# Designing a minibinder against UPF0102 protein E8D34_07625

A tyrosine sits on a helix of UPF0102 protein E8D34_07625, from Actinomycetes, amid small hydrophobic residues and a scattering of arginines. This surface was the target of a helical, 78-residue minibinder. All structures and outcomes here were computed, and none has been checked by experiment.

Target sequence: MTDAVDIGSGADRPSPGRVPDRRRQALGAYGEDVAARHLTAAGLVLLDRNWRCAEGEIDLVLRAGRTLVVCEVKTRSSLASGTPHEAITDAKLDRLKRLGERWVEEHGIRPDGIRIDLVAVLRPRRGPAVVDHVAGLL

Starting binder: MEENFANKLKEYEMSEKLHELFEEFFESEDEETFKRVLREVEELRREAEKFPEFFKSFRTKFRELEEALEEELREMAR

This is the structural model for those sequences.
Amino acid sequence: MTDAVDIGSGADRPSPGRVPDRRRQALGAYGEDVAARHLTAAGLVLLDRNWRCAEGEIDLVLRAGRTLVVCEVKTRSSLASGTPHEAITDAKLDRLKRLGERWVEEHGIRPDGIRIDLVAVLRPRRGPAVVDHVAGLL
Amino acid sequence: MEENFANKLKEYEMSEKLHELFEEFFESEDEETFKRVLREVEELRREAEKFPEFFKSFRTKFRELEEALEEELREMAR
């Protein structure tokens, strides 16, 4: 048991051993939709969602002009959970960059570069969702 | 492919309605509301299935919302 901070999406659930908390899974799906709506309202063009390959998964793939944007989405229901925002490690950022390059190879897009973004979505039990968008982590 | 405007409008409307149903789920703790939202999600899913590319993109969201509603209703029956 480690006290490491976990920046998980709604799909990044704890070890299975009992019936999963379906509300938490729905929260992840909701948060990804909120993030997509936020980014498209900001002018980005959504290209793909929940793309998977042998090396991992990308939550959202978008385009900002001629730049490909790989976006990681983290959703939580409460600040009082005691789970602070965890910085995405350099290793994770490098992995997301490589996943973006793999996506480009598979889809035939020729971007000028690949950018990594993080969107944190807080959906409290009461009140509207709060979005924190950090552009250009890498 | 240059999709016709009517199909794009319908897909937009379905995505907006699904988002509203998620919001109703998270804003409610009421059994009557959960039963209604579940019926509306199931109805929306059947409509969305007529649009294969749209449904492929949203399939997981439909499933996860329906499963969450069903779990809440099971818990309320206890």

The binder's first helix lay across that tyrosine, the target's Tyr30, while its third ran from the target's Arg49 to Arg22. In each round, a script made substitutions in the baseline, the best design so far. Substituted residues always belong to the binder, and the partners they touch to the target.

## The Tyr30 patch and the Arg49 edge

Round 1 combined Phe26Leu and Glu27Asp in the first helix. Phe26 had packed against the target's Arg23, Ala26, Leu27 and Tyr30, and Glu27 had formed a salt bridge with Arg123. The calculation favored the pair, which entered the baseline. Leu26 kept Leu27 and Tyr30, reached Arg123 and made a backbone hydrogen bond with Arg23, while Asp27 preserved the bridge. Smaller side chains may have let the helix settle better, though neither was tested alone.

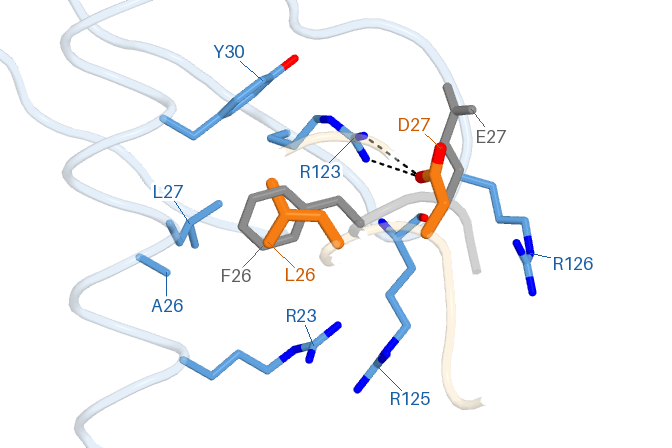
Phe26Leu and Glu27Asp beside the target's Leu27, Tyr30 and Arg123, with old side chains gray, new ones orange and target residues blue. Each close-up shows one of several predicted models, with close polar atoms joined by dashes; the text counts only contacts that most of the models share.

Round 2 tried Lys61Leu in the third helix. Lys61 had touched Ala29 and Asp33, bridged to Glu32 and hydrogen-bonded to Asn50, with its charge close to Arg49. This substitution was favored and carried forward. Leu61 packed only on Asp33, so relief from repulsion by Arg49 probably outweighed the lost polar contacts.

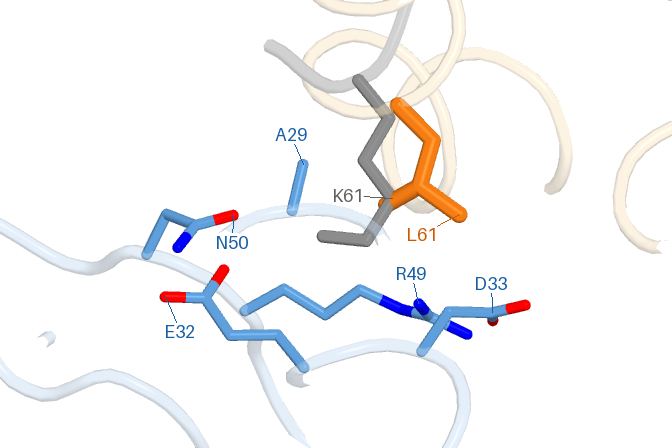
Lys61Leu with the target's Glu32, Asp33, Arg49 and Asn50.

In round 3, Phe34Gln changed a second-helix residue that grazed Arg23, and Leu61Arg replaced the leucine on Asp33. The variant was disfavored, and the baseline stayed. Arg61 recovered the bonds to Glu32 and Asn50 but again put positive charge near Arg49, a plausible cost. Gln34 still only grazed Arg23, though losing the phenylalanine could have loosened the binder's own packing.

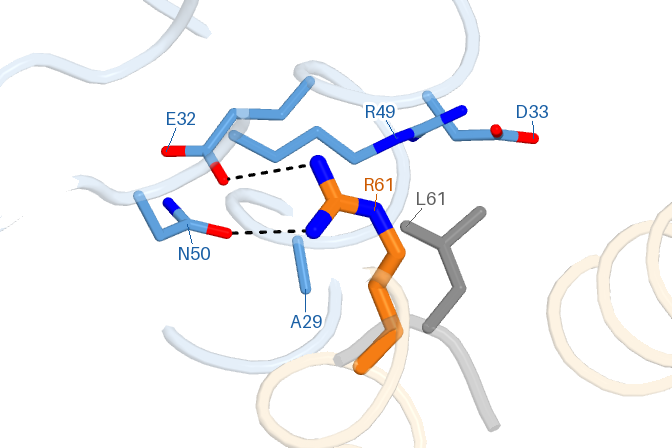
Leu61Arg near the target's Glu32, Arg49 and Asn50.

Round 4 paired Leu61Arg, again at the Asp33 contact, with Ala68Trp, where alanine had rested against Arg22. The calculation strongly disfavored this combination and could not place the binder reliably. A bulky indole may not have fitted the alanine's space, compounding any repulsion at position 61.

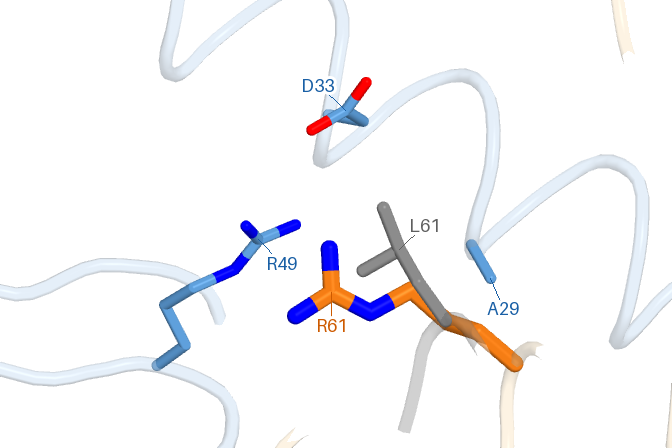
Leu61Arg with the target's Ala29, Asp33 and Arg49.

Round 5 brought Phe34Ile, at the fringe of Arg23, and Ala68Glu, at the Arg22 contact. These too were heavily disfavored. Ile34 remained peripheral, while Glu68 packed on Arg23 and Ala26 and hydrogen-bonded to the backbone of Gln25 and Ala26. The binder's Glu67 and Glu71 lost contacts with Arg22, suggesting that the longer side chain had displaced this end of the helix.

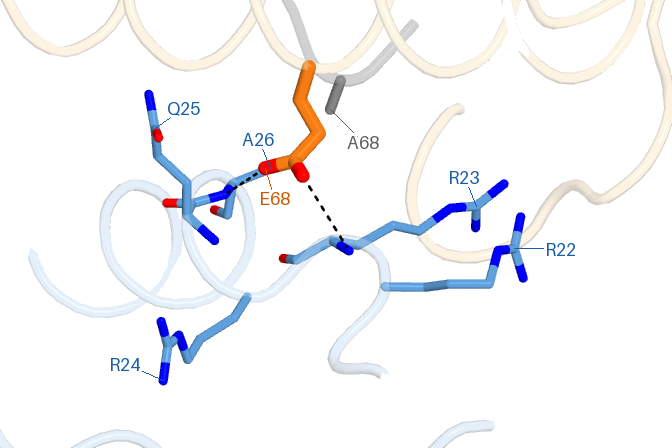
Ala68Glu beside the target's Arg22, Arg23, Gln25 and Ala26.

## The central helix and its charged rim

Round 6 made a single substitution, Phe22Arg, in a residue that had packed on the target's Ala26 and Tyr30. It was strongly disfavored, and no trustworthy binding arrangement emerged. The likely reason is that arginine brought charge to a nonpolar patch and removed the ring that had covered it.

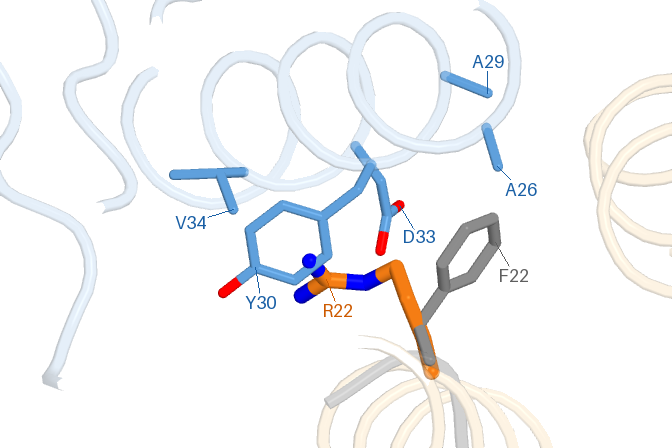
Phe22Arg laid onto the baseline's pose, with the target's Ala26, Ala29 and Tyr30.

Asp27Ala and Ser57Asp came together in round 7. Asp27 had bridged to Arg123, and Ser57 had hydrogen-bonded to Arg49. The calculation disfavored the result. Ala27 merely brushed Arg123 and Arg125, and Asp57 hardly reached Arg49 despite its complementary charge. Either lost bond could account for the decline.

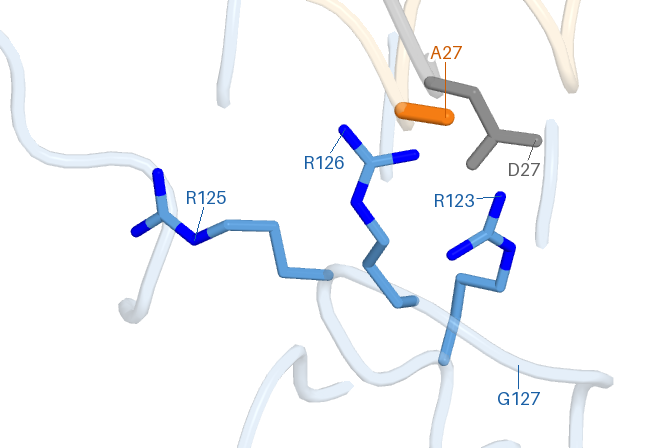
Asp27Ala near the target's Arg123 and Arg125.

Round 8 introduced His19Glu and Glu23Leu. His19 had packed on Tyr30 and Arg37, while Glu23 had both packed on and hydrogen-bonded to Tyr30. The pair was strongly disfavored, leaving the binder's placement uncertain. Changing both neighbors of the tyrosine at once may have been too disruptive, but their effects could not be separated.

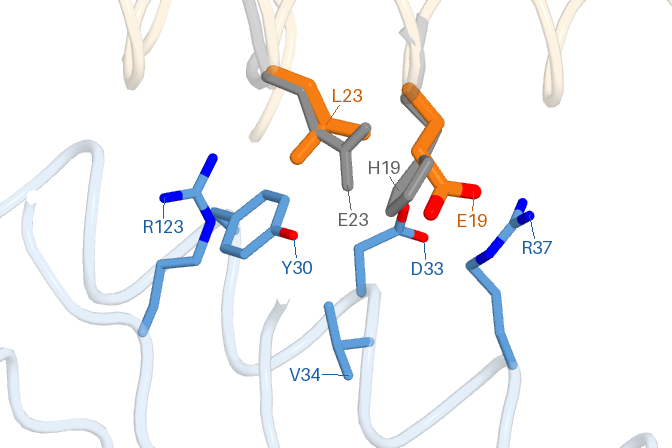
His19Glu and Glu23Leu laid onto the baseline's pose, around the target's Tyr30, Arg37 and Arg123.

In round 9, Leu26Glu replaced the residue against Leu27, Tyr30 and Arg123, and Ala68Glu replaced the one against Arg22. Here also the calculation heavily disfavored the variant and gave no dependable complex. A carboxylate would be costly to bury beside Leu27, although Glu68 had already appeared in a strongly disfavored design.

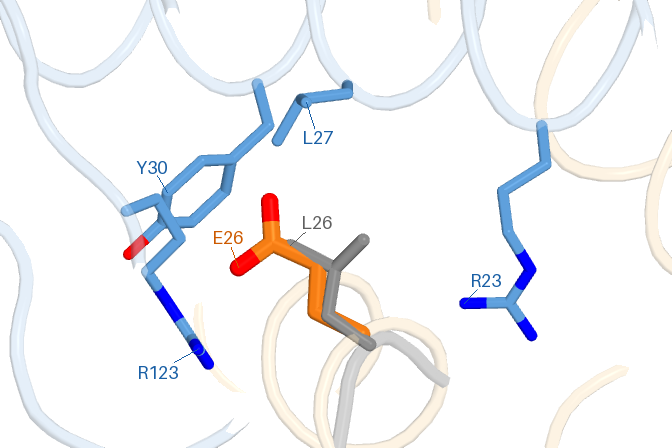
Leu26Glu laid onto the baseline's pose, with the target's Leu27, Tyr30 and Arg123.

Round 10 tested Leu26Ile, on that same patch, with Phe58Tyr, whose original ring had packed on Arg49. The calculation had no clear preference, so the baseline was retained. Ile26 kept Tyr30 and Arg123 but lost Leu27, and Tyr58 added a hydrogen bond to Arg49. Both largely preserved the original chemistry, which may explain the tie.

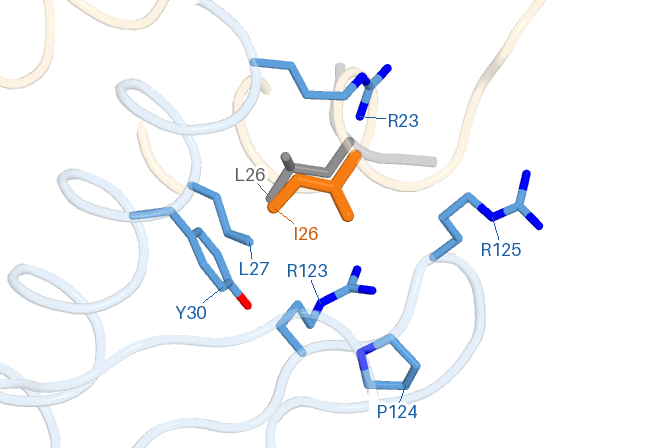
Leu26Ile beside the target's Leu27, Tyr30 and Arg123.

Round 11 exchanged acids through Asp27Glu and Glu64Asp. Asp27 had paired with Arg123, and Glu64 had packed on the target's Ala26 and Ala29. The exchange was disfavored. Glu27 kept the salt bridge, while Asp64 touched Gln25 and Ala29. Side-chain length seemed to matter at one position or both, since the charges were unchanged.

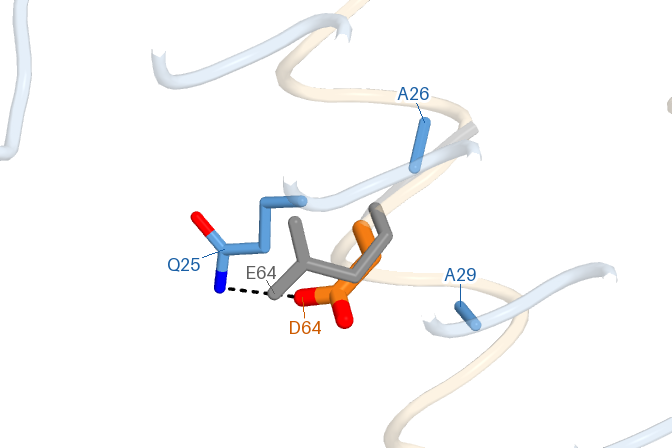
Glu64Asp with the target's Gln25, Ala26 and Ala29.

Round 12 applied Ser57Val to the hydrogen-bond partner of Arg49 and Glu72His to the salt-bridge partner of Arg23. This variant was strongly disfavored. Val57 only skimmed Leu46 and Arg49, His72 packed on Arg23 without a bridge, and the binder's Phe58 lost Arg49. Giving up polar anchors at both ends of the third helix probably explained the drop.

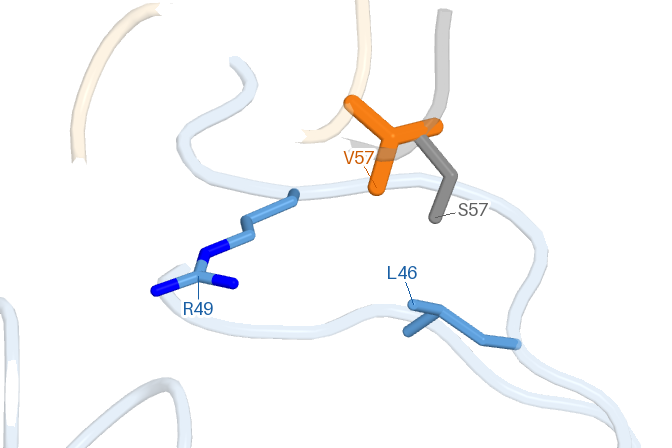
Ser57Val near the target's Leu46 and Arg49.

## From Arg37 to Arg23 along the first helix

Round 13 joined Glu16Asp, at a salt bridge with Arg37, to His19Trp, at a contact with Tyr30 and Arg37. The calculation disfavored them by a wide margin. Asp16 maintained the bridge, whereas Trp19 packed on Arg37 alone. The large, rigid indole may have fitted poorly beside the tyrosine.

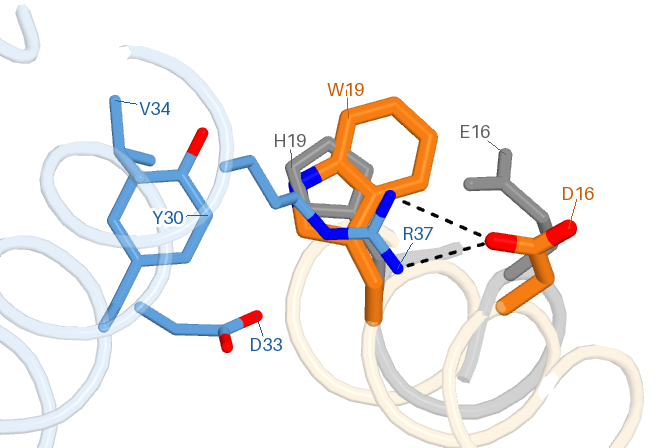
His19Trp and Glu16Asp with the target's Tyr30 and Arg37.

Round 14 repeated Glu16Asp at the Arg37 bridge, now with Leu26Phe at the contact with Leu27, Tyr30 and Arg123. Neither favored nor disfavored, the variant was not adopted. Asp16 again held Arg37, and Phe26 regained its original partners. This tolerance of Asp16 pointed to Trp19 as the likelier problem in the previous round.

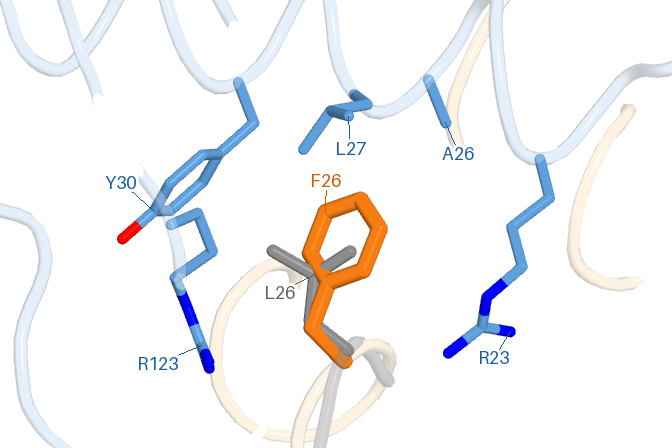
Leu26Phe against the target's Arg23, Ala26, Leu27 and Tyr30.

Round 15 combined Glu23Ser with the loop substitution Glu29Tyr. Glu23 had packed on and hydrogen-bonded to Tyr30, and Glu29 had bridged to Arg125. The outcome was about level with the baseline, which stayed. Ser23 made a backbone hydrogen bond with Arg123, Tyr29 packed on Arg23, and the binder's Phe22 and Phe25 gained contacts. These gains may have offset the losses.

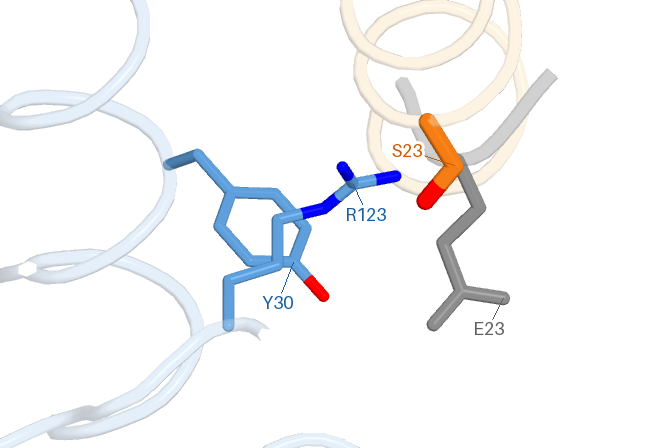
Glu23Ser beside the target's Tyr30 and Arg123.

Phe25Glu stood alone in round 16, replacing a ring that had packed on Arg23. The calculation strongly disfavored it and found no convincing placement. Although an acid might seem a natural partner for arginine, this position apparently needed the ring's packing, against the target or within the binder.

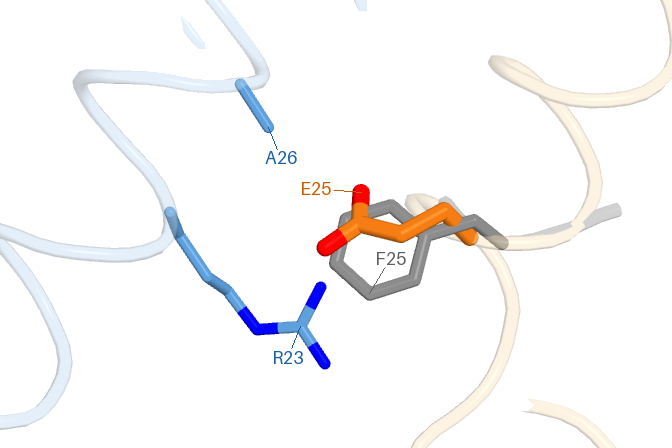
Phe25Glu with the target's Arg23 and Ala26.

Round 17 made Met14Ile, at a position with no steady target contact, and Leu26Phe, again at the patch of Leu27, Tyr30 and Arg123. The calculation was essentially indifferent, and the baseline stood. Ile14 also lacked a steady partner, while Phe26 packed on Ala26, Leu27 and Tyr30. Another tie with phenylalanine hinted that round 1 owed more to Asp27 than to Leu26.

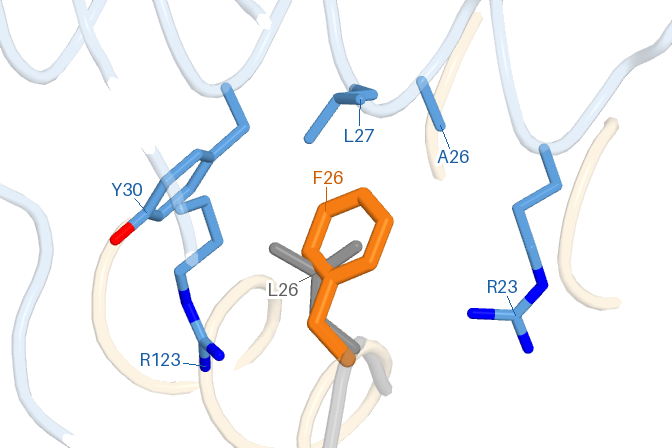
Leu26Phe with the target's Ala26, Leu27 and Tyr30.

## Around Arg37, Glu32 and Asn50

In round 18, His19Arg replaced the histidine on Tyr30 and Arg37, and Leu61Tyr replaced the leucine on Asp33. Neither design was clearly favored, so the baseline remained. Arg19 lost Tyr30 and packed on the like-charged Arg37. Tyr61 packed on Ala29, Glu32 and Arg49 and hydrogen-bonded to Glu32, so a gain there may have masked a cost at position 19.

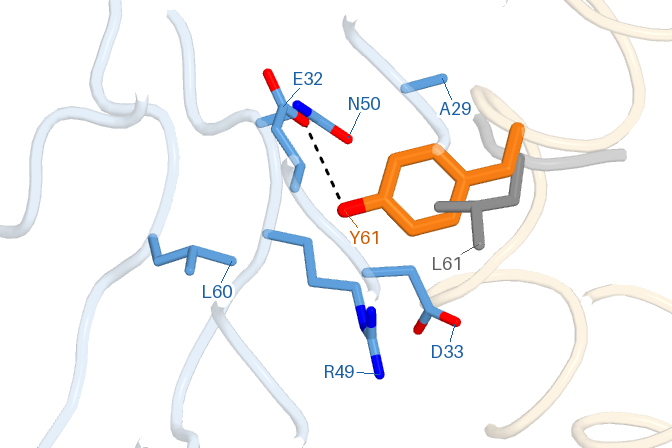
Leu61Tyr among the target's Ala29, Glu32 and Arg49.

Round 19 paired Thr60Lys with Leu61Gln. Thr60 had packed on Asn50, and Leu61 on Asp33. The calculation favored this pair, and it became the baseline. Lys60 packed on Ala29, Glu32 and Asn50 and bridged to Glu32, while Gln61 packed on Ala29 and hydrogen-bonded to its backbone. Together they seemed to recover the Glu32 bridge without bringing positive charge close to Arg49, though their separate contributions were unknown.

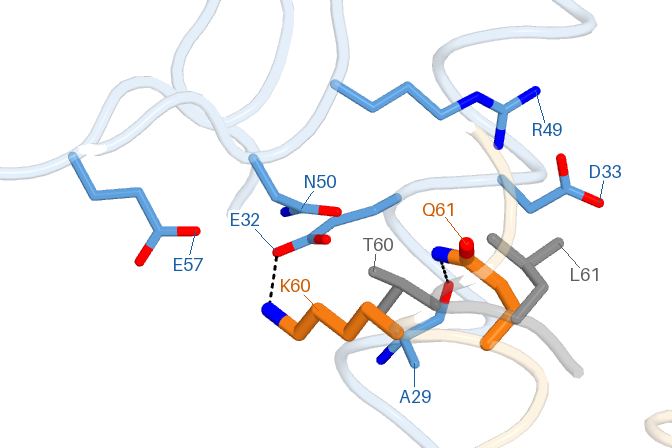
Leu61Gln and Thr60Lys with the target's Ala29, Glu32, Arg49 and Asn50.

## The whole interface

The round 19 design was the best overall, differing from the start by Phe26Leu, Glu27Asp, Thr60Lys and Lys61Gln. The calculation strongly favored it over the starting binder and modelled its interface with confidence.

Final binder: MEENFANKLKEYEMSEKLHELFEEFLDSEDEETFKRVLREVEELRREAEKFPEFFKSFRKQFRELEEALEEELREMAR

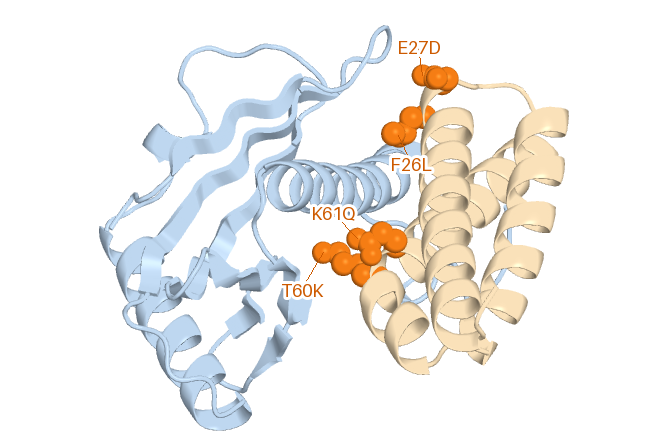
The final complex, with the target pale blue, the binder pale orange and side chains that differ from the start as orange spheres.

The predictions favored a hydrophobic center over the target's Arg23, Ala26, Leu27 and Tyr30. The clearest evidence was for the binder's Phe22 and Phe25, where single charged replacements were strongly disfavored. Position 26 accommodated leucine, isoleucine or phenylalanine. Histidine remained the best-supported choice at 19, while the binder's Glu23 appeared more replaceable.

Around that center, the favored designs met the target's arginines with acidic or polar groups: the binder's Glu16 at Arg37, Asp27 at Arg123, Glu67 at Arg22, Glu72 at Arg23 and Ser57 at Arg49. They also kept glutamate at 64 and a small alanine at 68, although this evidence was indirect or came from paired substitutions.

Near the target's Glu32, the predictions favored lysine at binder position 60 together with a neutral residue at 61. They argued against positive charge at 61 beside Arg49, bulky or acidic side chains at 68, tryptophan at 19, and charge in the hydrophobic center.